Designing a minibinder against the copper-sensing repressor CsoR

A protein surface that mixes greasy and charged side chains poses a chemical dilemma: a binder has to cover the nonpolar groups without stranding the charges away from water. The site here, on the copper-sensing transcriptional repressor CsoR, was such a surface, with leucines, valines and a phenylalanine among acidic and basic residues. Nothing was measured: every structure was computed, and every statement about binding is a prediction drawn from those structures.

The target sequence: MTGRATAPQAETTPHPGESCHSHGPDHLCMPEEARRKAARRLAIARGHLESVRKSLEDPDVYCVDVLKQLKAVQGALQGAAGVVLRGHLESHVATAHERGDEQRIVDELMEVFKYT

The starting 93-residue minibinder: HKTIEEYNEEFIFKIKTVLGNLIYLRDFFSDAMDEYGDKKENFRRIFLRLADRILEVLKELKEEYEKKGLTEKSLEVFEKVYKRAEEIKKETE

Predicted starting complex, target first:
């Protein structure tokens, strides 16, 4: 649609964890509720992963149990990623974006999904 | 260094992962289109562009791994994966 592909001065989206509180007009922000929800889900997943890590200190641990727990952690991470993705899309689509935002959204999502 | 068999296993894993990503995106965007009906076409357009880019990634992977040597079995799997990706895109058009 528009040629909103960046000139050298235009910037990519911020990396995860970068501040979105700047007054700058070019920052893409995740809604605060989505950010907090994703962080809480990640904190839970981290605790679960640590429990799995500690279980491997037992020489008698059953590998199938470890594999099952790893799959559960992977599912929790996928859920957290879904919250982040949903928050990102809500920020860009539901808040009356101009047609030029579509190319930026596509490029951002390909950075995530092209190789993972 | 990797054997031909290891390269082919790696190739199969990568193309199935990319297809899995497309399927995840299809389902995610379908849910968004249902929830945001007044913006359905915006989500649809974005998904279709993602699908095109993913089809290109699949072609790039095939070209890359052909240099390493792809078996007939791996090429058959690629053809099925690519066809499924095209079908997913077409279902959304």
């Amino acid at each position: 649609m528009t040629g909103r592909a960046t000139a050298p001065q235009a910037e990519t989206t911020p990396h995860p964890g970068e501040s979105c509180h700047s007054h700058g007009p070019d920052h893409l922000c995740m809604p605060e509720e989505a950010r907090r929800k994703a962080a809480r889900r990640l904190a839970i997943a981290r605790g679960h992963l640590e429990s799995v890590r500690k279980s491997l200190e037992d020489p008698d641990v059953y590998c199938v149990d470890v594999l099952k727990q790893l799959k559960a952690v992977q599912g929790a991470l996928q859920g957290a990623a879904g919250v982040v993705l949903r928050g990102h899309l809500e920020s860009h689509v539901a808040t009356a974006h101009e047609r030029g935002d579509e190319q930026r959204i596509v490029d951002e999502l390909m950075e995530v999904f092209k190789y993972t | 260094h990797k054997t031909i068999e290891e390269y082919n296993e790696e190739f199969i894993f990568k193309i199935k992962t990319v297809l899995g990503n497309l399927i995840y995106l299809r389902d995610f965007f379908s849910d968004a289109m249902d929830e945001y009906g007044d913006k359905k076409e915006n989500f649809r357009r974005i998904f279709l562009r993602l699908a095109d880019r993913i089809l290109e990634v699949l072609k790039e992977l095939k070209e890359e791994y052909e240099k390493k040597g792809l078996t007939e079995k791996s090429l058959e799997v690629f053809e099925k994966v690519y066809k499924r990706a095209e079908e997913i895109k077409k279902e959304t058009e």

The binder met the target mainly through its first two helices. Each step made one or two replacements in the best binder so far, called the parent, and was judged against it.

The first step was Ile46Asp, in the second helix, where the isoleucine lay against the target's Glu102 and Ile105. Predicted affinity was much lower, and the parent stayed. The calculation could not place the variant on the target with confidence, so its contacts are unknown. Probably a carboxylate suited neither the greasy neighbor nor the acidic one.

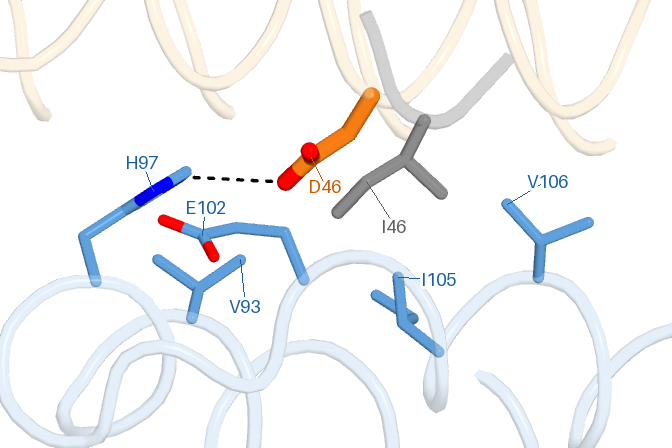
Ile46Asp near target Val93, Glu102 and Ile105, with the old side chain in gray, the new one in orange and target residues in blue. In every panel, a dashed line is a polar contact in that particular model; the description keeps to bonds found in a majority of the models.

Asp31Glu lengthened an acid in the first helix that had no consistent partner on the target. The calculation was indifferent, and the replacement was dropped. The glutamate only grazed target Arg86, apparently too lightly to matter.

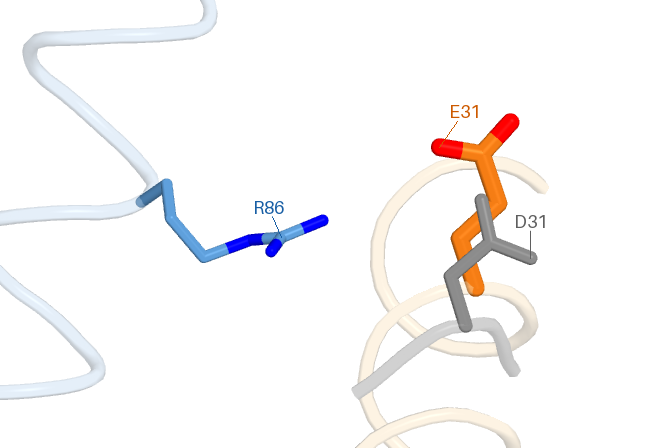
Asp31Glu with target Arg86.

Phe28Leu replaced a first-helix ring that rested on the target's Leu85, Arg86 and Leu89. Predicted affinity was essentially unchanged, so phenylalanine remained. Leucine reached the same residues, suggesting that this patch did not need an aromatic ring.

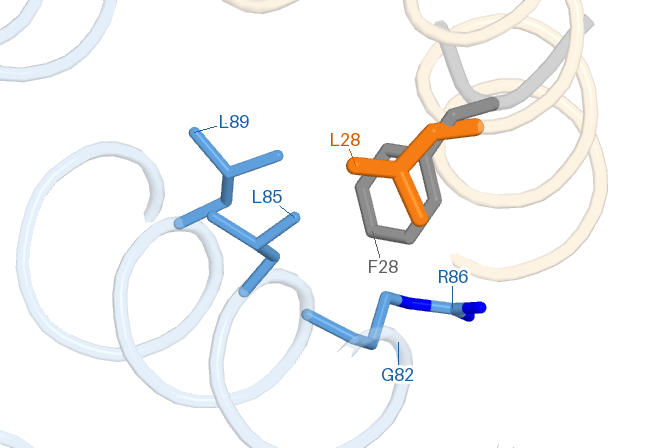
Phe28Leu with target Gly82, Leu85, Arg86 and Leu89.

Next came Arg53Lys, in the second helix. The arginine formed a salt bridge with target Asp107 and leaned on Met110. Lysine was neither favored nor disfavored, and was not kept. It held the methionine contact but lost the bridge, which therefore seemed to be worth little.

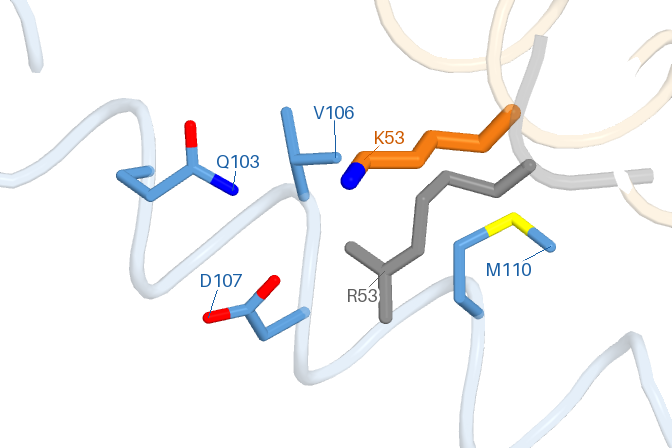
Arg53Lys with target Gln103, Val106, Asp107 and Met110.

Asn21Lys + Tyr24Met changed two first-helix residues that touched target Phe113, the asparagine also hydrogen bonding to its backbone. The calculation disfavored the pair, and the parent stood. Lys21 preserved both interactions, whereas Met24 made no lasting contact. Losing the tyrosine ring against the phenylalanine was the likelier cause, though neither replacement was tested alone.

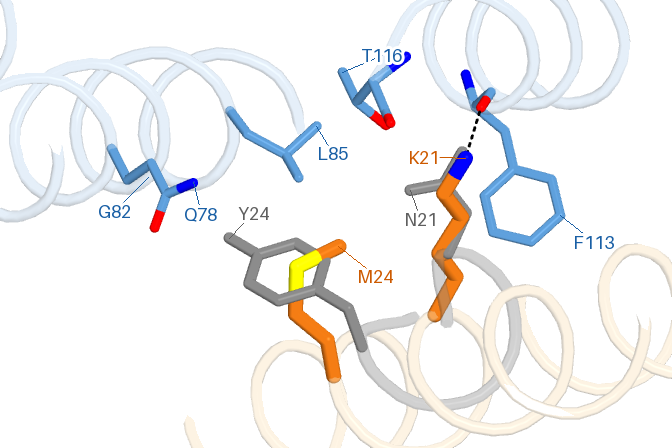
Asn21Lys + Tyr24Met with target Leu85, Phe113 and Thr116.

In Lys39His + Arg45Glu, the lysine came from the loop between the helices and brushed target Ala94, while the arginine formed a salt bridge with target Glu102. Predicted affinity held level, and neither was adopted. His39 settled against target Val93. Glu45 put like charges together, and the binder's Arg49 lost its own bridge to Glu102. Either these bridges counted for little or the histidine compensated.

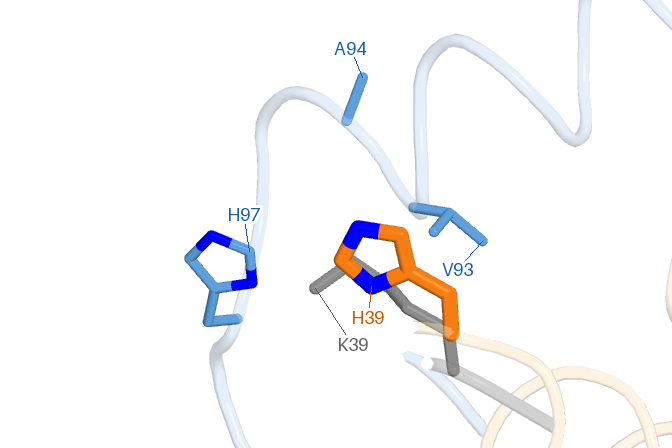
Lys39His with target Val93, Ala94 and His97.

Arg45His + Ile46Ala altered that same bridging arginine and the isoleucine that touched target Glu102 and Ile105. This time predicted affinity was lower, and the pair was discarded. His45 and the backbone of Ala46 both hydrogen bonded to Glu102, but the contact with Ile105 was gone. Together with the aspartate result, this suggested that position 46 needed nonpolar bulk, although the histidine may have contributed.

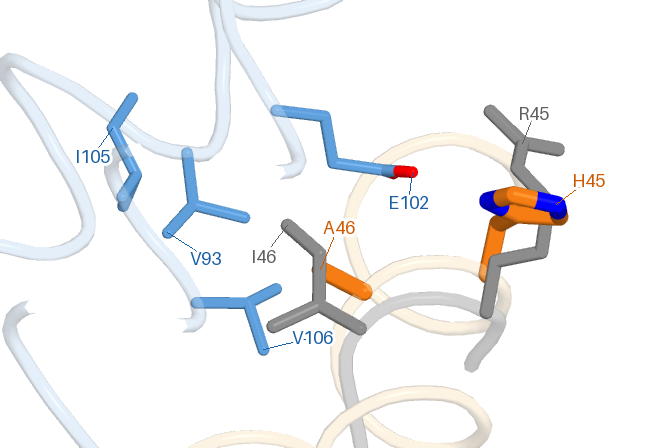
Arg45His + Ile46Ala with target Val93, Glu102, Ile105 and Val106.

Asn42Asp + Arg45Ser combined another change to the arginine with one to a second-helix asparagine that just skimmed target Val93 and Glu102. The calculation showed no real preference, so the parent continued. Asp42 rested on Val93, and Ser45 hydrogen bonded to Glu102. Again the salt bridge from position 45 looked dispensable.

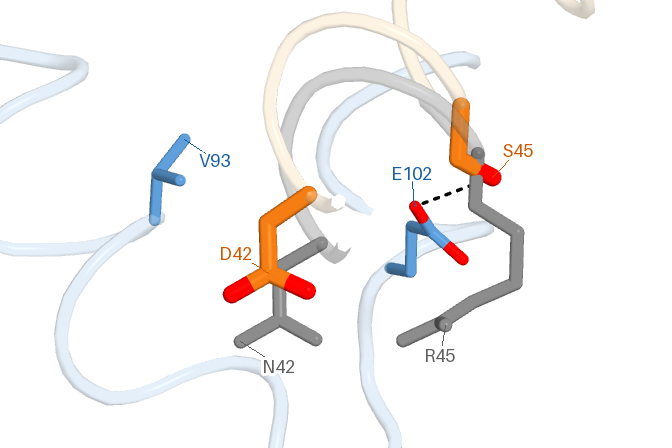
Asn42Asp + Arg45Ser with target Val93 and Glu102.

Ala32Leu + Val57Phe enlarged a nonpolar residue in each helix. The alanine had no regular contact, and the valine touched target Lys114. Predicted affinity was higher, and this became the parent. Leu32 now reached the target's Arg86, Leu89 and Glu90, while Phe57 stayed on Lys114. The leucine plausibly filled empty space over Leu89 and the carbon stems of its charged neighbors, but the credit belonged to the pair.

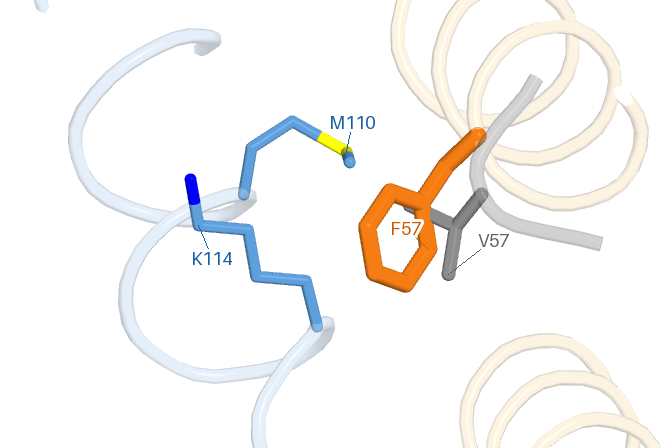
Val57Phe with target Met110 and Lys114.

Glu35Ala + Arg53Glu addressed two salt bridges. The binder's Glu35 paired with target Arg86 while sitting close to the like-charged Glu90, and its Arg53 paired with target Asp107 and touched Met110. Predicted affinity hardly moved, and the pair was set aside. Ala35 scarcely reached Arg86. Glu53 hydrogen bonded to target Gln103 and lay against Val106 and Met110, which may have offset its closeness to Asp107.

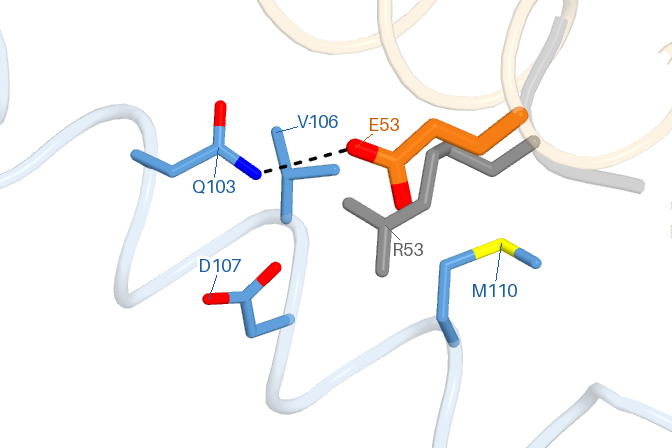
Arg53Glu with target Gln103, Val106, Asp107 and Met110.

Arg53Glu + Ile54Met repeated that charge reversal beside Asp107, now with a change to an isoleucine that touched only target Met110. The calculation favored this combination, and both replacements were carried forward. Glu53 behaved as before, while Met54 extended across the target's Met110, Phe113 and Lys114. The binder's Phe57 also picked up target Tyr115. The reach of the unbranched methionine was an appealing explanation, though it was never tested without the glutamate.

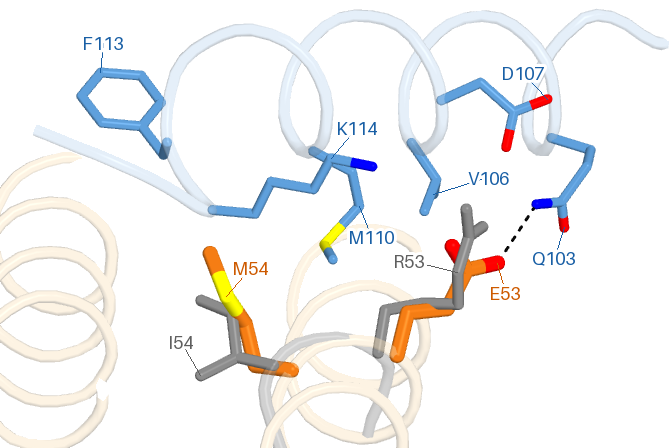
Arg53Glu + Ile54Met with target Gln103, Val106, Asp107, Met110, Phe113 and Lys114.

Val18Ile + Phe57Leu involved a first-helix valine that glanced off target Lys114 and the ring lying on Lys114 and Tyr115. With predicted affinity about the same, the parent was retained. Both new residues kept the old contacts, although the binder's Asn21 lost a hydrogen bond to the Tyr115 backbone. Position 57 did not appear to require a ring.

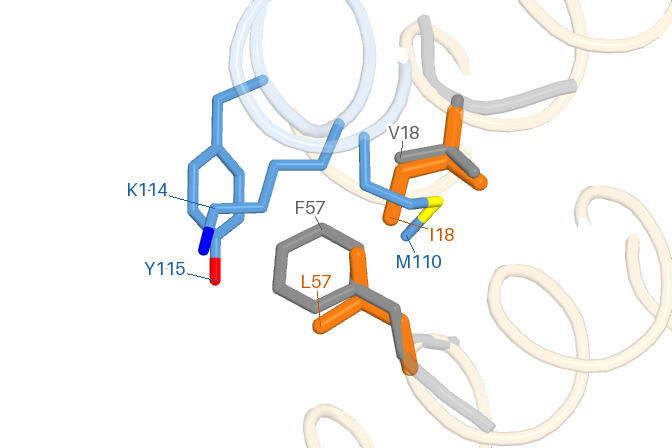
Val18Ile + Phe57Leu with target Met110, Lys114 and Tyr115.

In Tyr24His + Glu53Leu, the tyrosine had been covering target Leu85 and Phe113, and the glutamate had been touching Gln103, Val106 and Met110 near Asp107. The pair was strongly disfavored and went no further. His24 made no sustained contact, Leu53 kept only Met110, and the binder's Phe29 lost target Leu109. Either replacement could have been responsible, but this was the second setback in which position 24 let go of Phe113.

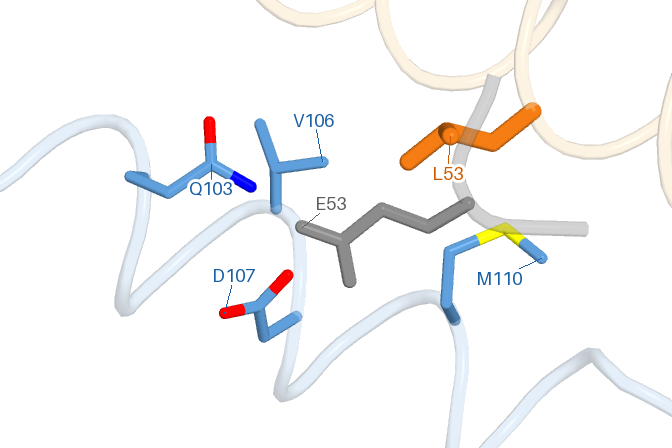
Glu53Leu with target Gln103, Val106, Asp107 and Met110.

Phe28Met returned to the ring that by now covered the target's Gly82, Leu85, Arg86 and Leu89. The result was higher predicted affinity and a new parent. Methionine touched the same residues, and the binder's Asn21 and Phe57 even lost their contacts with target Tyr115, so the contacts did not explain the gain. Perhaps a long, flexible chain fitted better than a rigid ring or the branched leucine tried in an earlier parent.

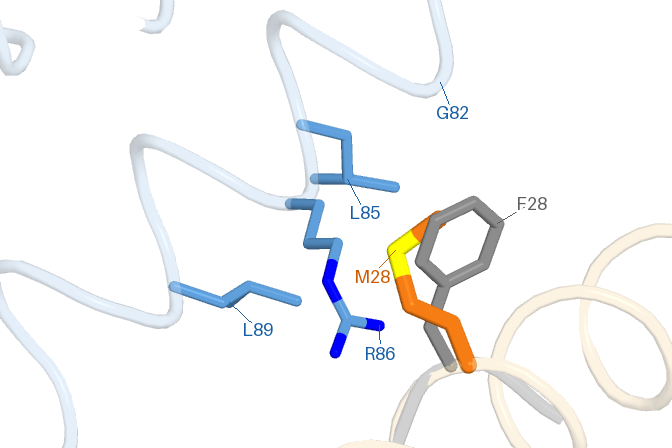
Phe28Met with target Gly82, Leu85, Arg86 and Leu89.

Leu25Arg + Glu53Ile exchanged a first-helix leucine lying on target Phe113 and the glutamate that hydrogen bonded to target Gln103. Predicted affinity fell far below that of the parent, which stayed. Arg25 still touched Phe113 and hydrogen bonded to the backbone of target Leu109, while Ile53 held only Met110. The binder's Asn21 lost its hydrogen bond to Phe113, and Tyr24 came away from both Phe113 and Leu85. A charge in this greasy cluster probably disturbed it, though the isoleucine may have shared the blame.

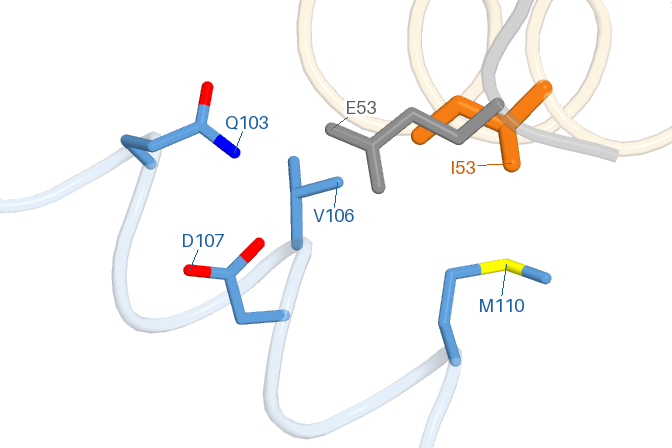
Glu53Ile with target Gln103, Val106, Asp107 and Met110.

Leu32Lys + Met54Phe replaced the leucine over target Arg86, Leu89 and Glu90 and the methionine over Met110 and Phe113. The calculation disfavored this heavily, and neither was kept. Lys32 lost Glu90 instead of pairing with it, and the binder's Met28 slipped off Leu89. Phe54 retained the methionine's partners. A positive charge beside Arg86 and Leu89 may have been costly, or the ring too stiff for its place.

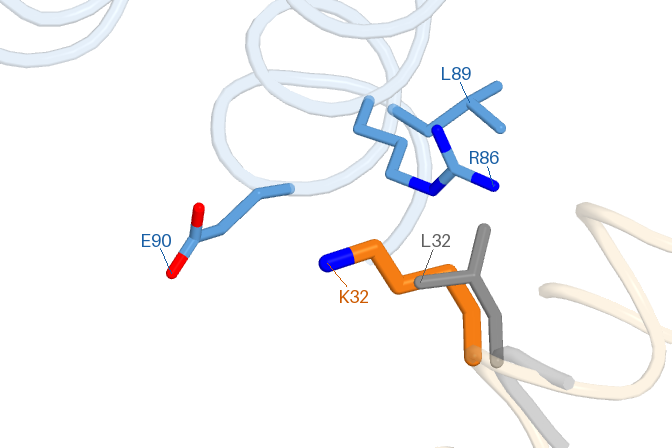
Leu32Lys with target Arg86, Leu89 and Glu90.

Thr3Ser + Arg45Thr changed a threonine near the binder's N-terminus, which made no stable contact, and the arginine that now touched target His97 as well as bridging to Glu102. Predicted affinity was little changed, leaving the parent in place. Ser3 stayed clear of the target, Thr45 only brushed Glu102, and the binder's Ile46 lost target Ile105. That contact alone therefore seemed unlikely to explain the importance of position 46.

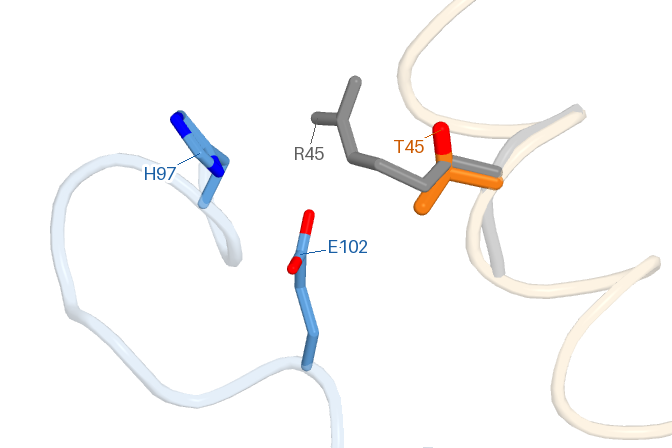
Arg45Thr with target His97 and Glu102.

Thr17Lys + Asn42Arg altered a first-helix threonine resting on target Thr116 and the asparagine that now hydrogen bonded to the backbone of target Ala94. The calculation rated it on a par with the parent, and it was not adopted. Lys17 added a hydrogen bond to the Thr116 backbone, and Arg42 bonded to the backbones of target Val93 and Ala96, while the binder's Tyr24 lost Leu85. Such bonds at the rim may have done little more than replace bonds to water.

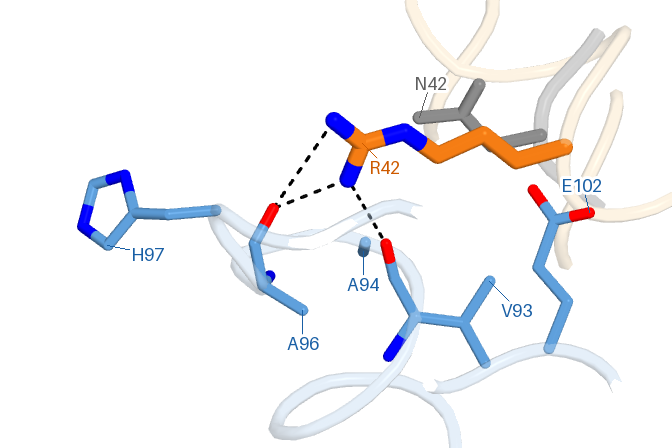
Asn42Arg with target Val93, Ala94, Ala96, His97 and Glu102.

The best design overall carried Phe28Met + Ala32Leu + Arg53Glu + Ile54Met + Val57Phe. Its predicted affinity was much higher than that of the start, and its interface was modelled with confidence.

The final sequence: HKTIEEYNEEFIFKIKTVLGNLIYLRDMFSDLMDEYGDKKENFRRIFLRLADEMLEFLKELKEEYEKKGLTEKSLEVFEKVYKRAEEIKKETE

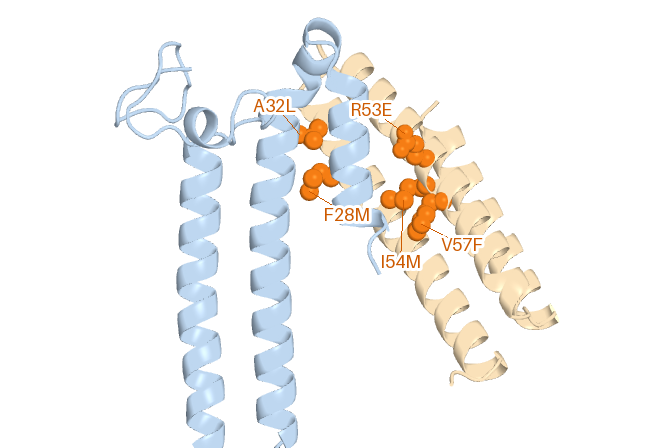
The whole final complex, with the target in pale blue, the binder in pale orange and side chains that differ from the start as orange spheres.

For this target, the predictions favored continuous nonpolar coverage. On the binder's first helix, that meant methionine at 28 and leucine at 32, alongside Phe29, over the target's Leu85, Arg86 and Leu89. It also meant keeping Tyr24 and Leu25 against target Phe113, with Asn21 bonding to its backbone. On the second helix, the favored design had isoleucine at 46 by target Val93 and Ile105, Leu50 over Val106, Leu109 and Met110, methionine at 54 over Met110 and Phe113, and phenylalanine at 57 against Lys114, where leucine appeared to serve equally well.

The calculation cared less about salt bridges from binder positions 35, 45 and 53. Position 53 accepted long polar side chains of either charge, whereas leucine and isoleucine there appeared only in strongly disfavored pairs. The clearest thing to avoid was an acid at 46. With less certainty, because the replacements came in pairs, the predictions also argued against shrinking 46, replacing Tyr24, putting a positive charge at 25 or 32, or placing a rigid ring at 54.